Researcher: The target is the antitoxin VbhA domain-containing protein from Hyphomicrobiales.

Target sequence: MSATSRNTFTPAETAMFGRVFESGRVAGETEEQKEARASRIIANYMAGITDEVELVELSRRPLGR

Starting minibinder: MKKLSKKERIKEQAEQAIKESKDDDVFFIAFQIIKQYFGNDEKEKEKFKLLRQILKLIKKSKDLSKEEKKKLFIKALDIILSQ

Folding the sequences together gives this model.
């Protein structure tokens, strides 16, 4: 498992977060909604979800649903 | 052989992400990276709230270019995280 303790992300990981964020855009998102979606992307990734397609889909759902 | 605290490493990560981005949406990612570092620490929540407030002011500014906004956020991040 690659769920080791991390206190930084690599440039490749940061770029991936950006791609996931762009792919998951929804028309009419407020700034607050964009912020919450970015939070979900990183939280899901740190929970062990590394597949970009899954991250996009999960980012569109509130946690726990 | 460690010269950098975990806080300083997170600061460098956020600075790198901000410098490499082509648009303002990277601020959401950088902000969430910082939020991961501060977690649920009550004392650090004031720093997090202050940084969030500064980000809101920067994003609302009509007098700043995108590059000026990035530089200002990086400067604010450096000050707040170095305390």
């Amino acid at each position: 498992m690659s769920a080791t303790s991390r206190n930084t992300f690599t440039p490749a990981e940061t770029a991936m977060f950006g791609r996931v964020f762009e792919s998951g855009r929804v028309a009419g998102e407020t700034e607050e909604q964009k912020e919450a979606r970015a939070s979900r992307i990183i939280a899901n990734y740190m929970a062990g979800i590394t597949d970009e397609v899954e991250l996009v889909e999960l980012s569109r759902r509130p946690l726990g649903r | 052989m460690k010269k950098l605290s975990k806080k300083e490493r997170i600061k460098e990560q956020a600075e790198q992400a901000i410098k490499e981005s082509k648009d303002d949406d990277v601020f959401f990612i950088a902000f969430q990276i910082i939020k991961q570092y501060f977690g649920n620490d009550e004392k650090e929540k004031e720093k997090f709230k202050l940084l969030r407030q500064i980000l809101k002011l920067i994003k609302k500014s009509k007098d700043l270019s995108k590059e000026e906004k990035k530089k200002l956020f990086i400067k604010a991040l450096d000050i707040i995280l170095s305390q």

Modeller: Every structure and effect on binding here is a computational prediction, not a measurement.

Researcher: The first trial is I to K at position 10, in binder helix 1. The starting design has no reliable pose, so its contacts are unknown. What happens to binding?

Modeller: It is predicted to weaken. The variant has no reliable pose either, so contacts cannot say why. The start remains the parent sequence, the best design so far.

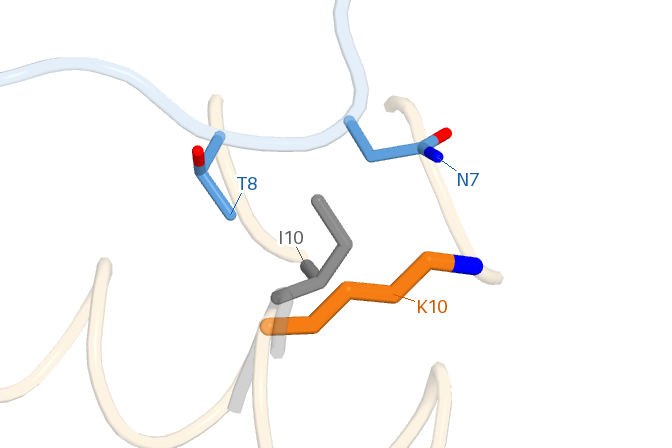
I to K at position 10, with the old side chain gray, the new one orange, and target N7 and T8 blue. Only one of the repeated predictions is pictured each time, with dashes for its possible hydrogen bonds; a bond that most other predictions lack is treated as absent in the text.

Researcher: Next come I to L at position 10 and, in helix 2, F to H at position 31. Is this variant at least as good as the parent sequence?

Modeller: No, it is predicted to fall short, and both are dropped. Its placement is uncertain, and neither substitution can be singled out.

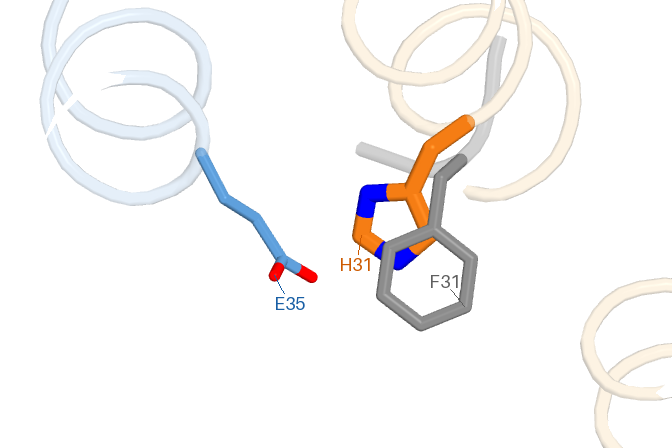
F to H at position 31, with target E35.

Researcher: Do Q to Y at position 13 and I to F at position 29, in helices 1 and 2, gain affinity?

Modeller: No, together they reduce predicted affinity and are discarded. There is again no dependable pose to interpret.

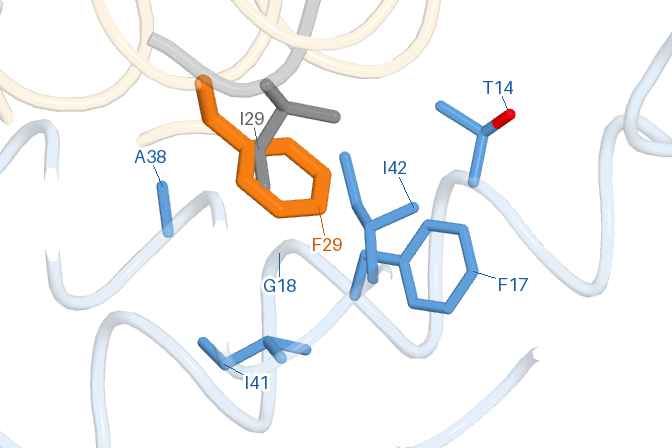
I to F at position 29, with target F17, A38, I41 and I42.

Researcher: Weaker or stronger: the binder with R to Q at position 9, in helix 1?

Modeller: Neither. Predicted binding is roughly unchanged, the pose stays unresolved, and the parent sequence keeps R9.

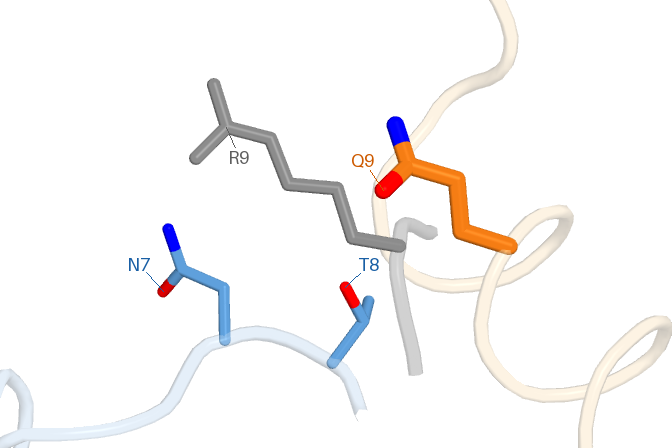
R to Q at position 9, with target N7 and T8.

Researcher: What happens with I to S at position 10?

Modeller: Predicted binding improves, and this becomes the parent sequence. The binder now has a credible pose, though S10 makes no consistent target contact. Since lysine and leucine both did worse, a small polar residue may help helix 1 settle into place.

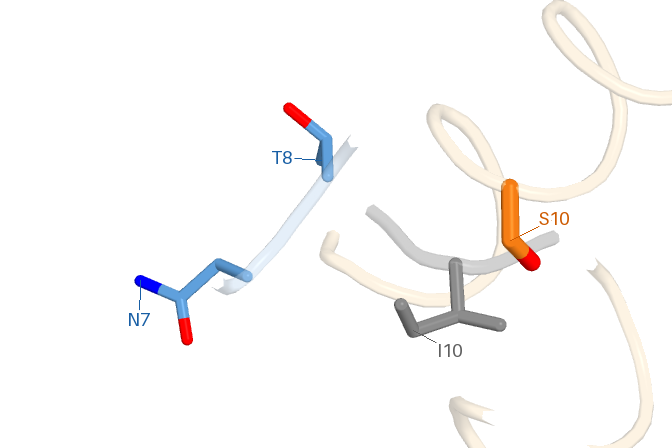
I to S at position 10, with target N7 and T8.

Researcher: Now take R to Q at position 9, I to T at position 33 and K to F at position 59. R9 rests against target T8, I33 in helix 2 against target F9 and T14, and K59 in helix 3 forms a salt bridge with target E31. Does this match the parent sequence?

Modeller: No, it is predicted to fall far short and is dropped. The pose becomes unreliable. The position 9 substitution was neutral alone, though in an earlier background, so I suspect the loss of hydrophobic bulk at 33, positive charge at 59, or both.

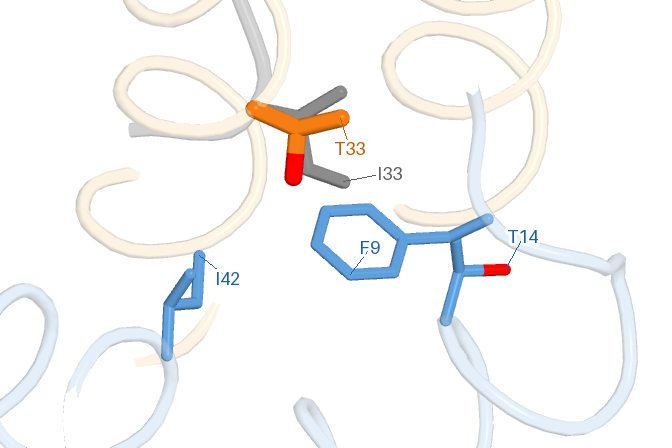
I to T at position 33, laid onto the earlier design's pose, with target F9, T14 and I42.

Researcher: Consider Q to N at position 13, Q to A at position 32 and N to R at position 40. Q13 hydrogen-bonds to the backbone of target F9, Q32 in helix 2 meets target A38, S39 and I42, and loop residue N40 has no stable contact. Is affinity gained?

Modeller: Yes, predicted affinity improves, and all three are kept. N13 retains the hydrogen bond and adds target T8, A32 still meets target A38 and I42, and R40 stays uninvolved. Binder Q16 reaches target P11 and binder K35 pairs with target E35, while binder D23 and D25 lose target R25. Shorter side chains may allow a closer fit, but no substitution is isolated.

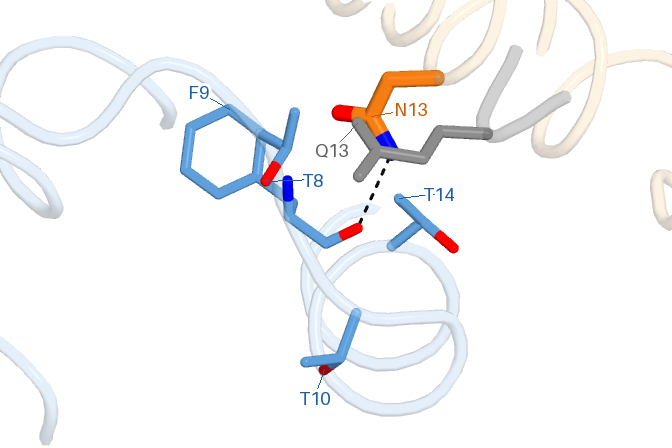
Q to N at position 13, with target T8, F9, T10 and T14.

Researcher: The next trial combines K to E at position 6, I to L at position 29 and A to Q at position 32. K6 in helix 1 grazes target N7, I29 sits against target F17, F21 and A38, and A32 against target A38 and I42. Weaker or stronger?

Modeller: Much weaker in the prediction, so none is kept. No trustworthy pose remains to explain it, though changing two neighbours on helix 2 could disturb its fit to that hydrophobic patch.

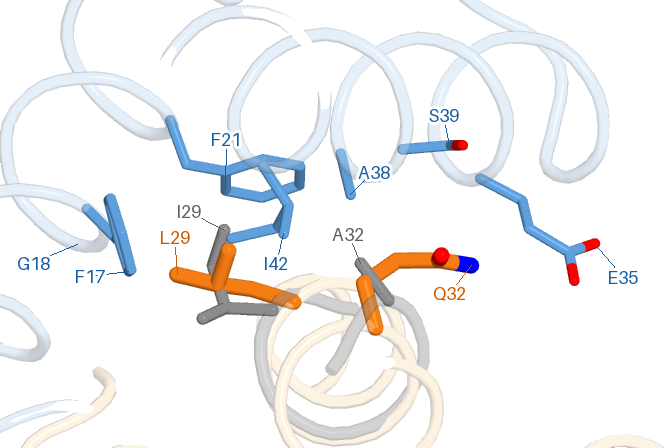
I to L at position 29 and A to Q at position 32, with target F17, F21, A38 and I42.

Researcher: What happens with F to Y at position 28? This helix 2 ring lies against target F21, E31, K34 and E35.

Modeller: Modelled binding improves, and Y28 joins the parent sequence. It gives up target F21, keeps the others and hydrogen-bonds to target E31. Tyrosine probably suits this charged edge because its ring can lie along the side chains while its hydroxyl meets a carboxylate. Binder D23 and D25 also regain their salt bridges to target R25, while binder Q16 leaves target P11.

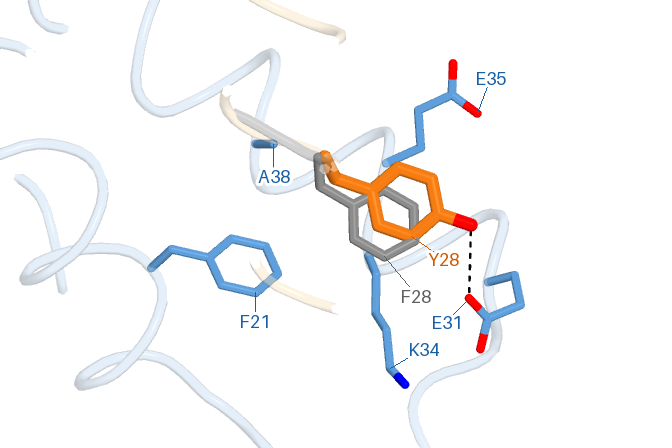
F to Y at position 28, with target F21, E31, K34 and E35.

Researcher: Take Q to N at position 16 and Q to S at position 36. Q16 in helix 1 brushes target T14, and Q36 in helix 2 leans on target I42 and M46. Does the variant hold up against the parent sequence?

Modeller: No, predicted binding is weaker, and both are dropped. N16 has no lasting contact, and S36 only skims target N7, F9, I42 and M46. Binder V26 also loses target F21 and E22. The new side chains may be too short.

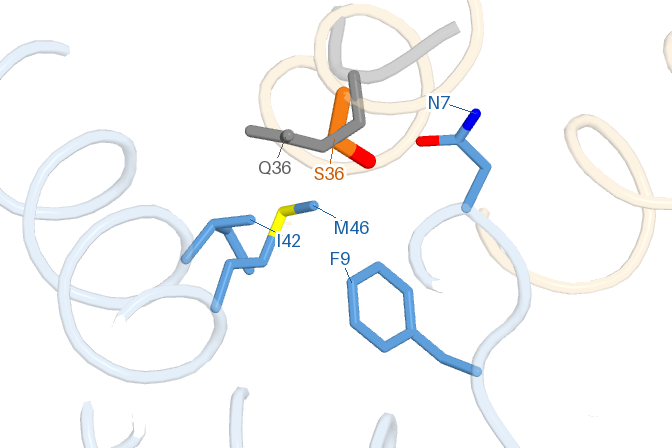
Q to S at position 36, with target N7, F9, I42 and M46.

Researcher: Is I to L at position 29, on its own, a gain-of-affinity substitution? I29 touches target F17, F21 and A38.

Modeller: No, computed affinity drops sharply, so I29 stays. Leucine keeps target F17 and A38 but trades F21 for I42. Binder V26 loses target F21 and E22, and helix 1 contacts shift. Moving the side chain's branch point may draw this binder away from target F21.

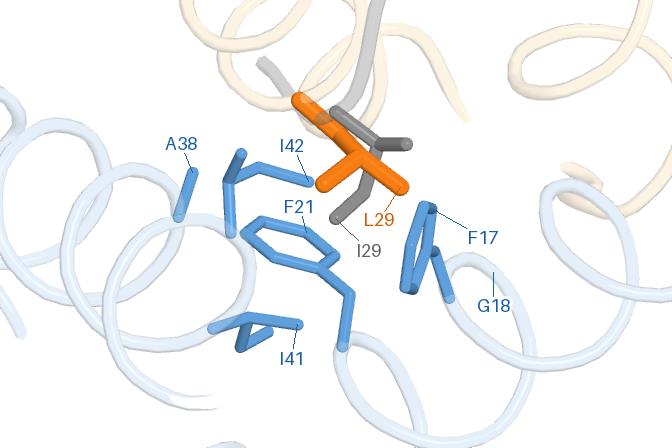
I to L at position 29, with target F17, F21, A38 and I42.

Researcher: Next are Q to N at position 36 and E to Y at position 44. Q36 contacts target I42 and M46, while E44 in helix 3 has no regular target partner. Weaker or stronger?

Modeller: Stronger, by prediction, and both carry forward. N36 touches only target I42, Y44 makes no stable contact, and binder A32 loses target I42. The contacts do not explain this gain.

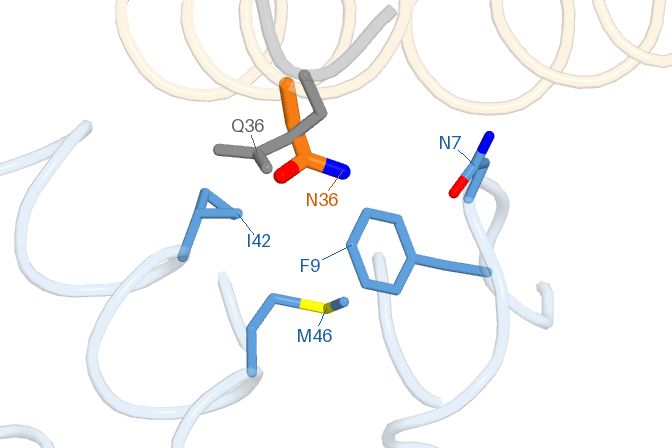
Q to N at position 36, with target N7, F9, I42 and M46.

Researcher: What happens with D to P at position 25 and F to I at position 31, both in helix 2? D25 touches target F21 and forms salt bridges with target R25 and K34, though it lies near the like-charged target E31. F31 rests on target E35.

Modeller: Predicted binding gets much weaker, and neither is kept. I31 still meets target E35, while P25 touches target F21 and E22 without any salt bridge. Binder D23 loses target R25 too. Losing that charge network is the likeliest cause, though the proline is not tried alone.

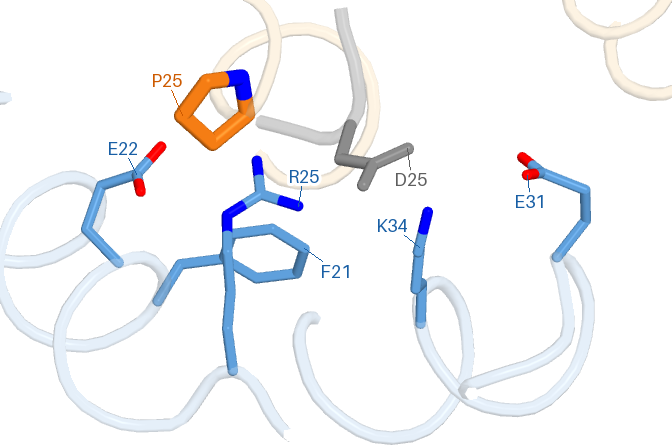
D to P at position 25, with target F21, E22, R25, E31 and K34.

Researcher: Consider R to Q at position 9, A to V at position 17 and S to G at position 21. R9 touches target T8, while A17 in helix 1 and S21 in the following loop have no persistent contact. Does this at least equal the parent sequence?

Modeller: Yes, it is predicted to surpass it, and all three stay. Q9 keeps target T8, V17 reaches target T14, and G21 remains uninvolved. Binder I29 adds target I41, and binder A32 regains target I42. Valine may fill a gap and glycine may ease the turn, but their effects cannot be separated.

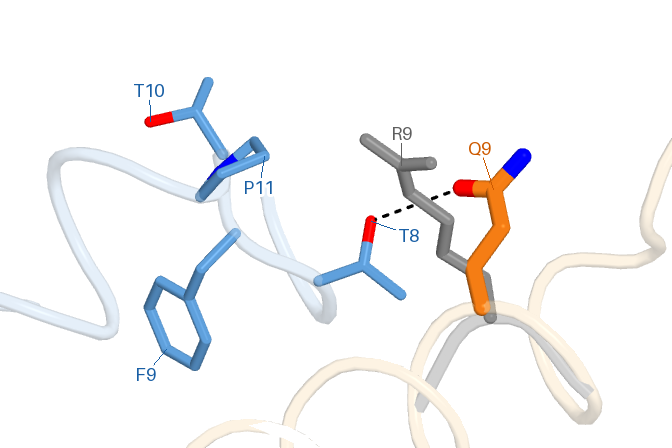
R to Q at position 9, with target T8, F9, T10 and P11.

Researcher: Now take N to M at position 36, Y to N at position 37 and R to N at position 52. N36 meets target I42, Y37 in helix 2 lies on target N7 and T8, and R52 in helix 3 forms a salt bridge with target E35. Does affinity rise?

Modeller: No, predicted affinity falls steeply, and the set is discarded. M36 reaches target F9, I42 and M46, and N37 hydrogen-bonds to the backbone of target N7 but loses T8. N52 only grazes target E35, which also loses binder F31 and K35. The added packing probably cannot offset losing the arginine's charge, the aromatic ring, or both.

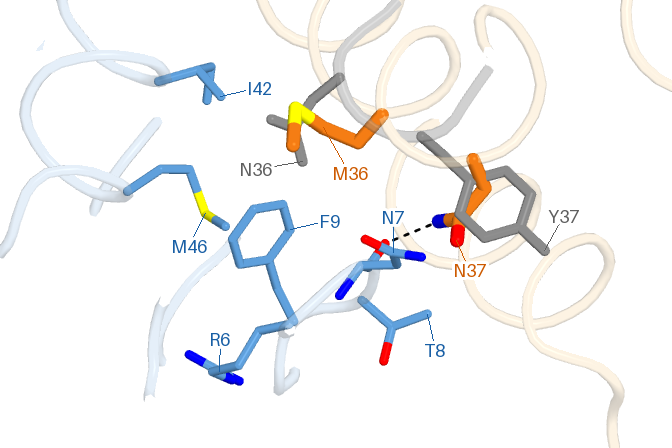
N to M at position 36 and Y to N at position 37, with target N7, T8, F9, I42 and M46.

Researcher: Weaker or stronger: M to N at position 1 with I to L at position 29? The terminal M1 has no stable contact, and I29 now touches target F21, A38 and I41.

Modeller: Stronger in the prediction, and both are kept. N1 has no stable contact either, but L29 spans target F17, F21, A38 and I42. Binder I33 adds target I42, although binder F31 and K35 leave target E35 and binder A32 leaves target A38. Unlike in its solo trial, leucine reaches I42 without surrendering F21. The substitutions kept since then may allow that fit, though N1 could also contribute.

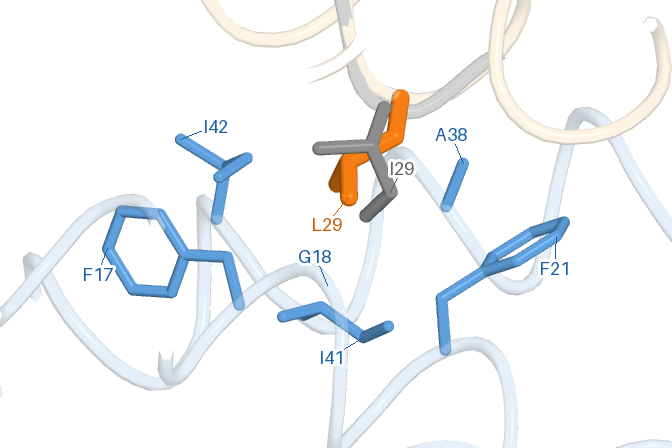
I to L at position 29, with target F17, F21, A38, I41 and I42.

Researcher: Which design is best overall?

Modeller: That one, with a confidently modelled interface and predicted binding far better than the start: NKKLSKKEQSKENAEQVIKEGKDDDVFYLAFAIIKNYFGRDEKYKEKFKLLRQILKLIKKSKDLSKEEKKKLFIKALDIILSQ

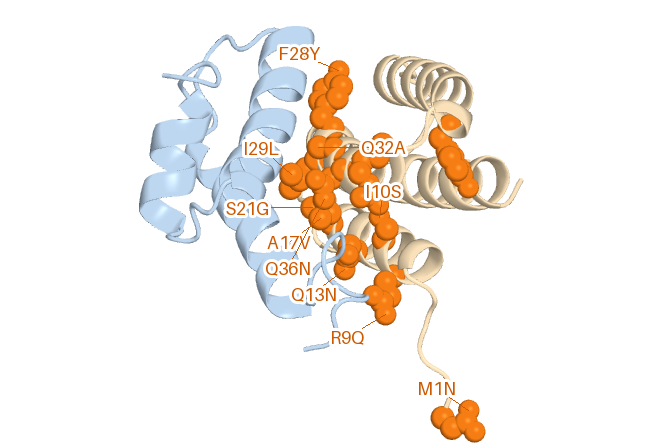
The whole final complex, with the target pale blue, the binder pale orange and side chains that differ from the start as orange spheres.

Researcher: What does this target want from a binder?

Modeller: The predictions favor a hydrophobic centre on helix 2, with binder V26, L29 and I33 covering target F9, F17, F21, A38 and I42. Whether leucine or isoleucine suits position 29 depends on the surrounding sequence.

Around that centre they favor complementary charges: binder D23 and D25 for target R25, D25 also for target K34, binder R52 for target E35, and binder K59 for target E31, which also accepts a hydrogen bond from binder Y28. Near the target's N-terminus, the binder amides N13 and Q16 bond to the backbone of target F9 and P11, while the binder's aromatic Y37 covers target N7 and T8.

They also favor serine at binder position 10 over the larger residues tried, and variants with compact residues at 32 and 36, although the one with serine at 36 did worse. They argue against removing the charges at 25, 52 or 59, making 33 polar, or losing the ring at 37, though each of those warnings comes from substitutions made in combination.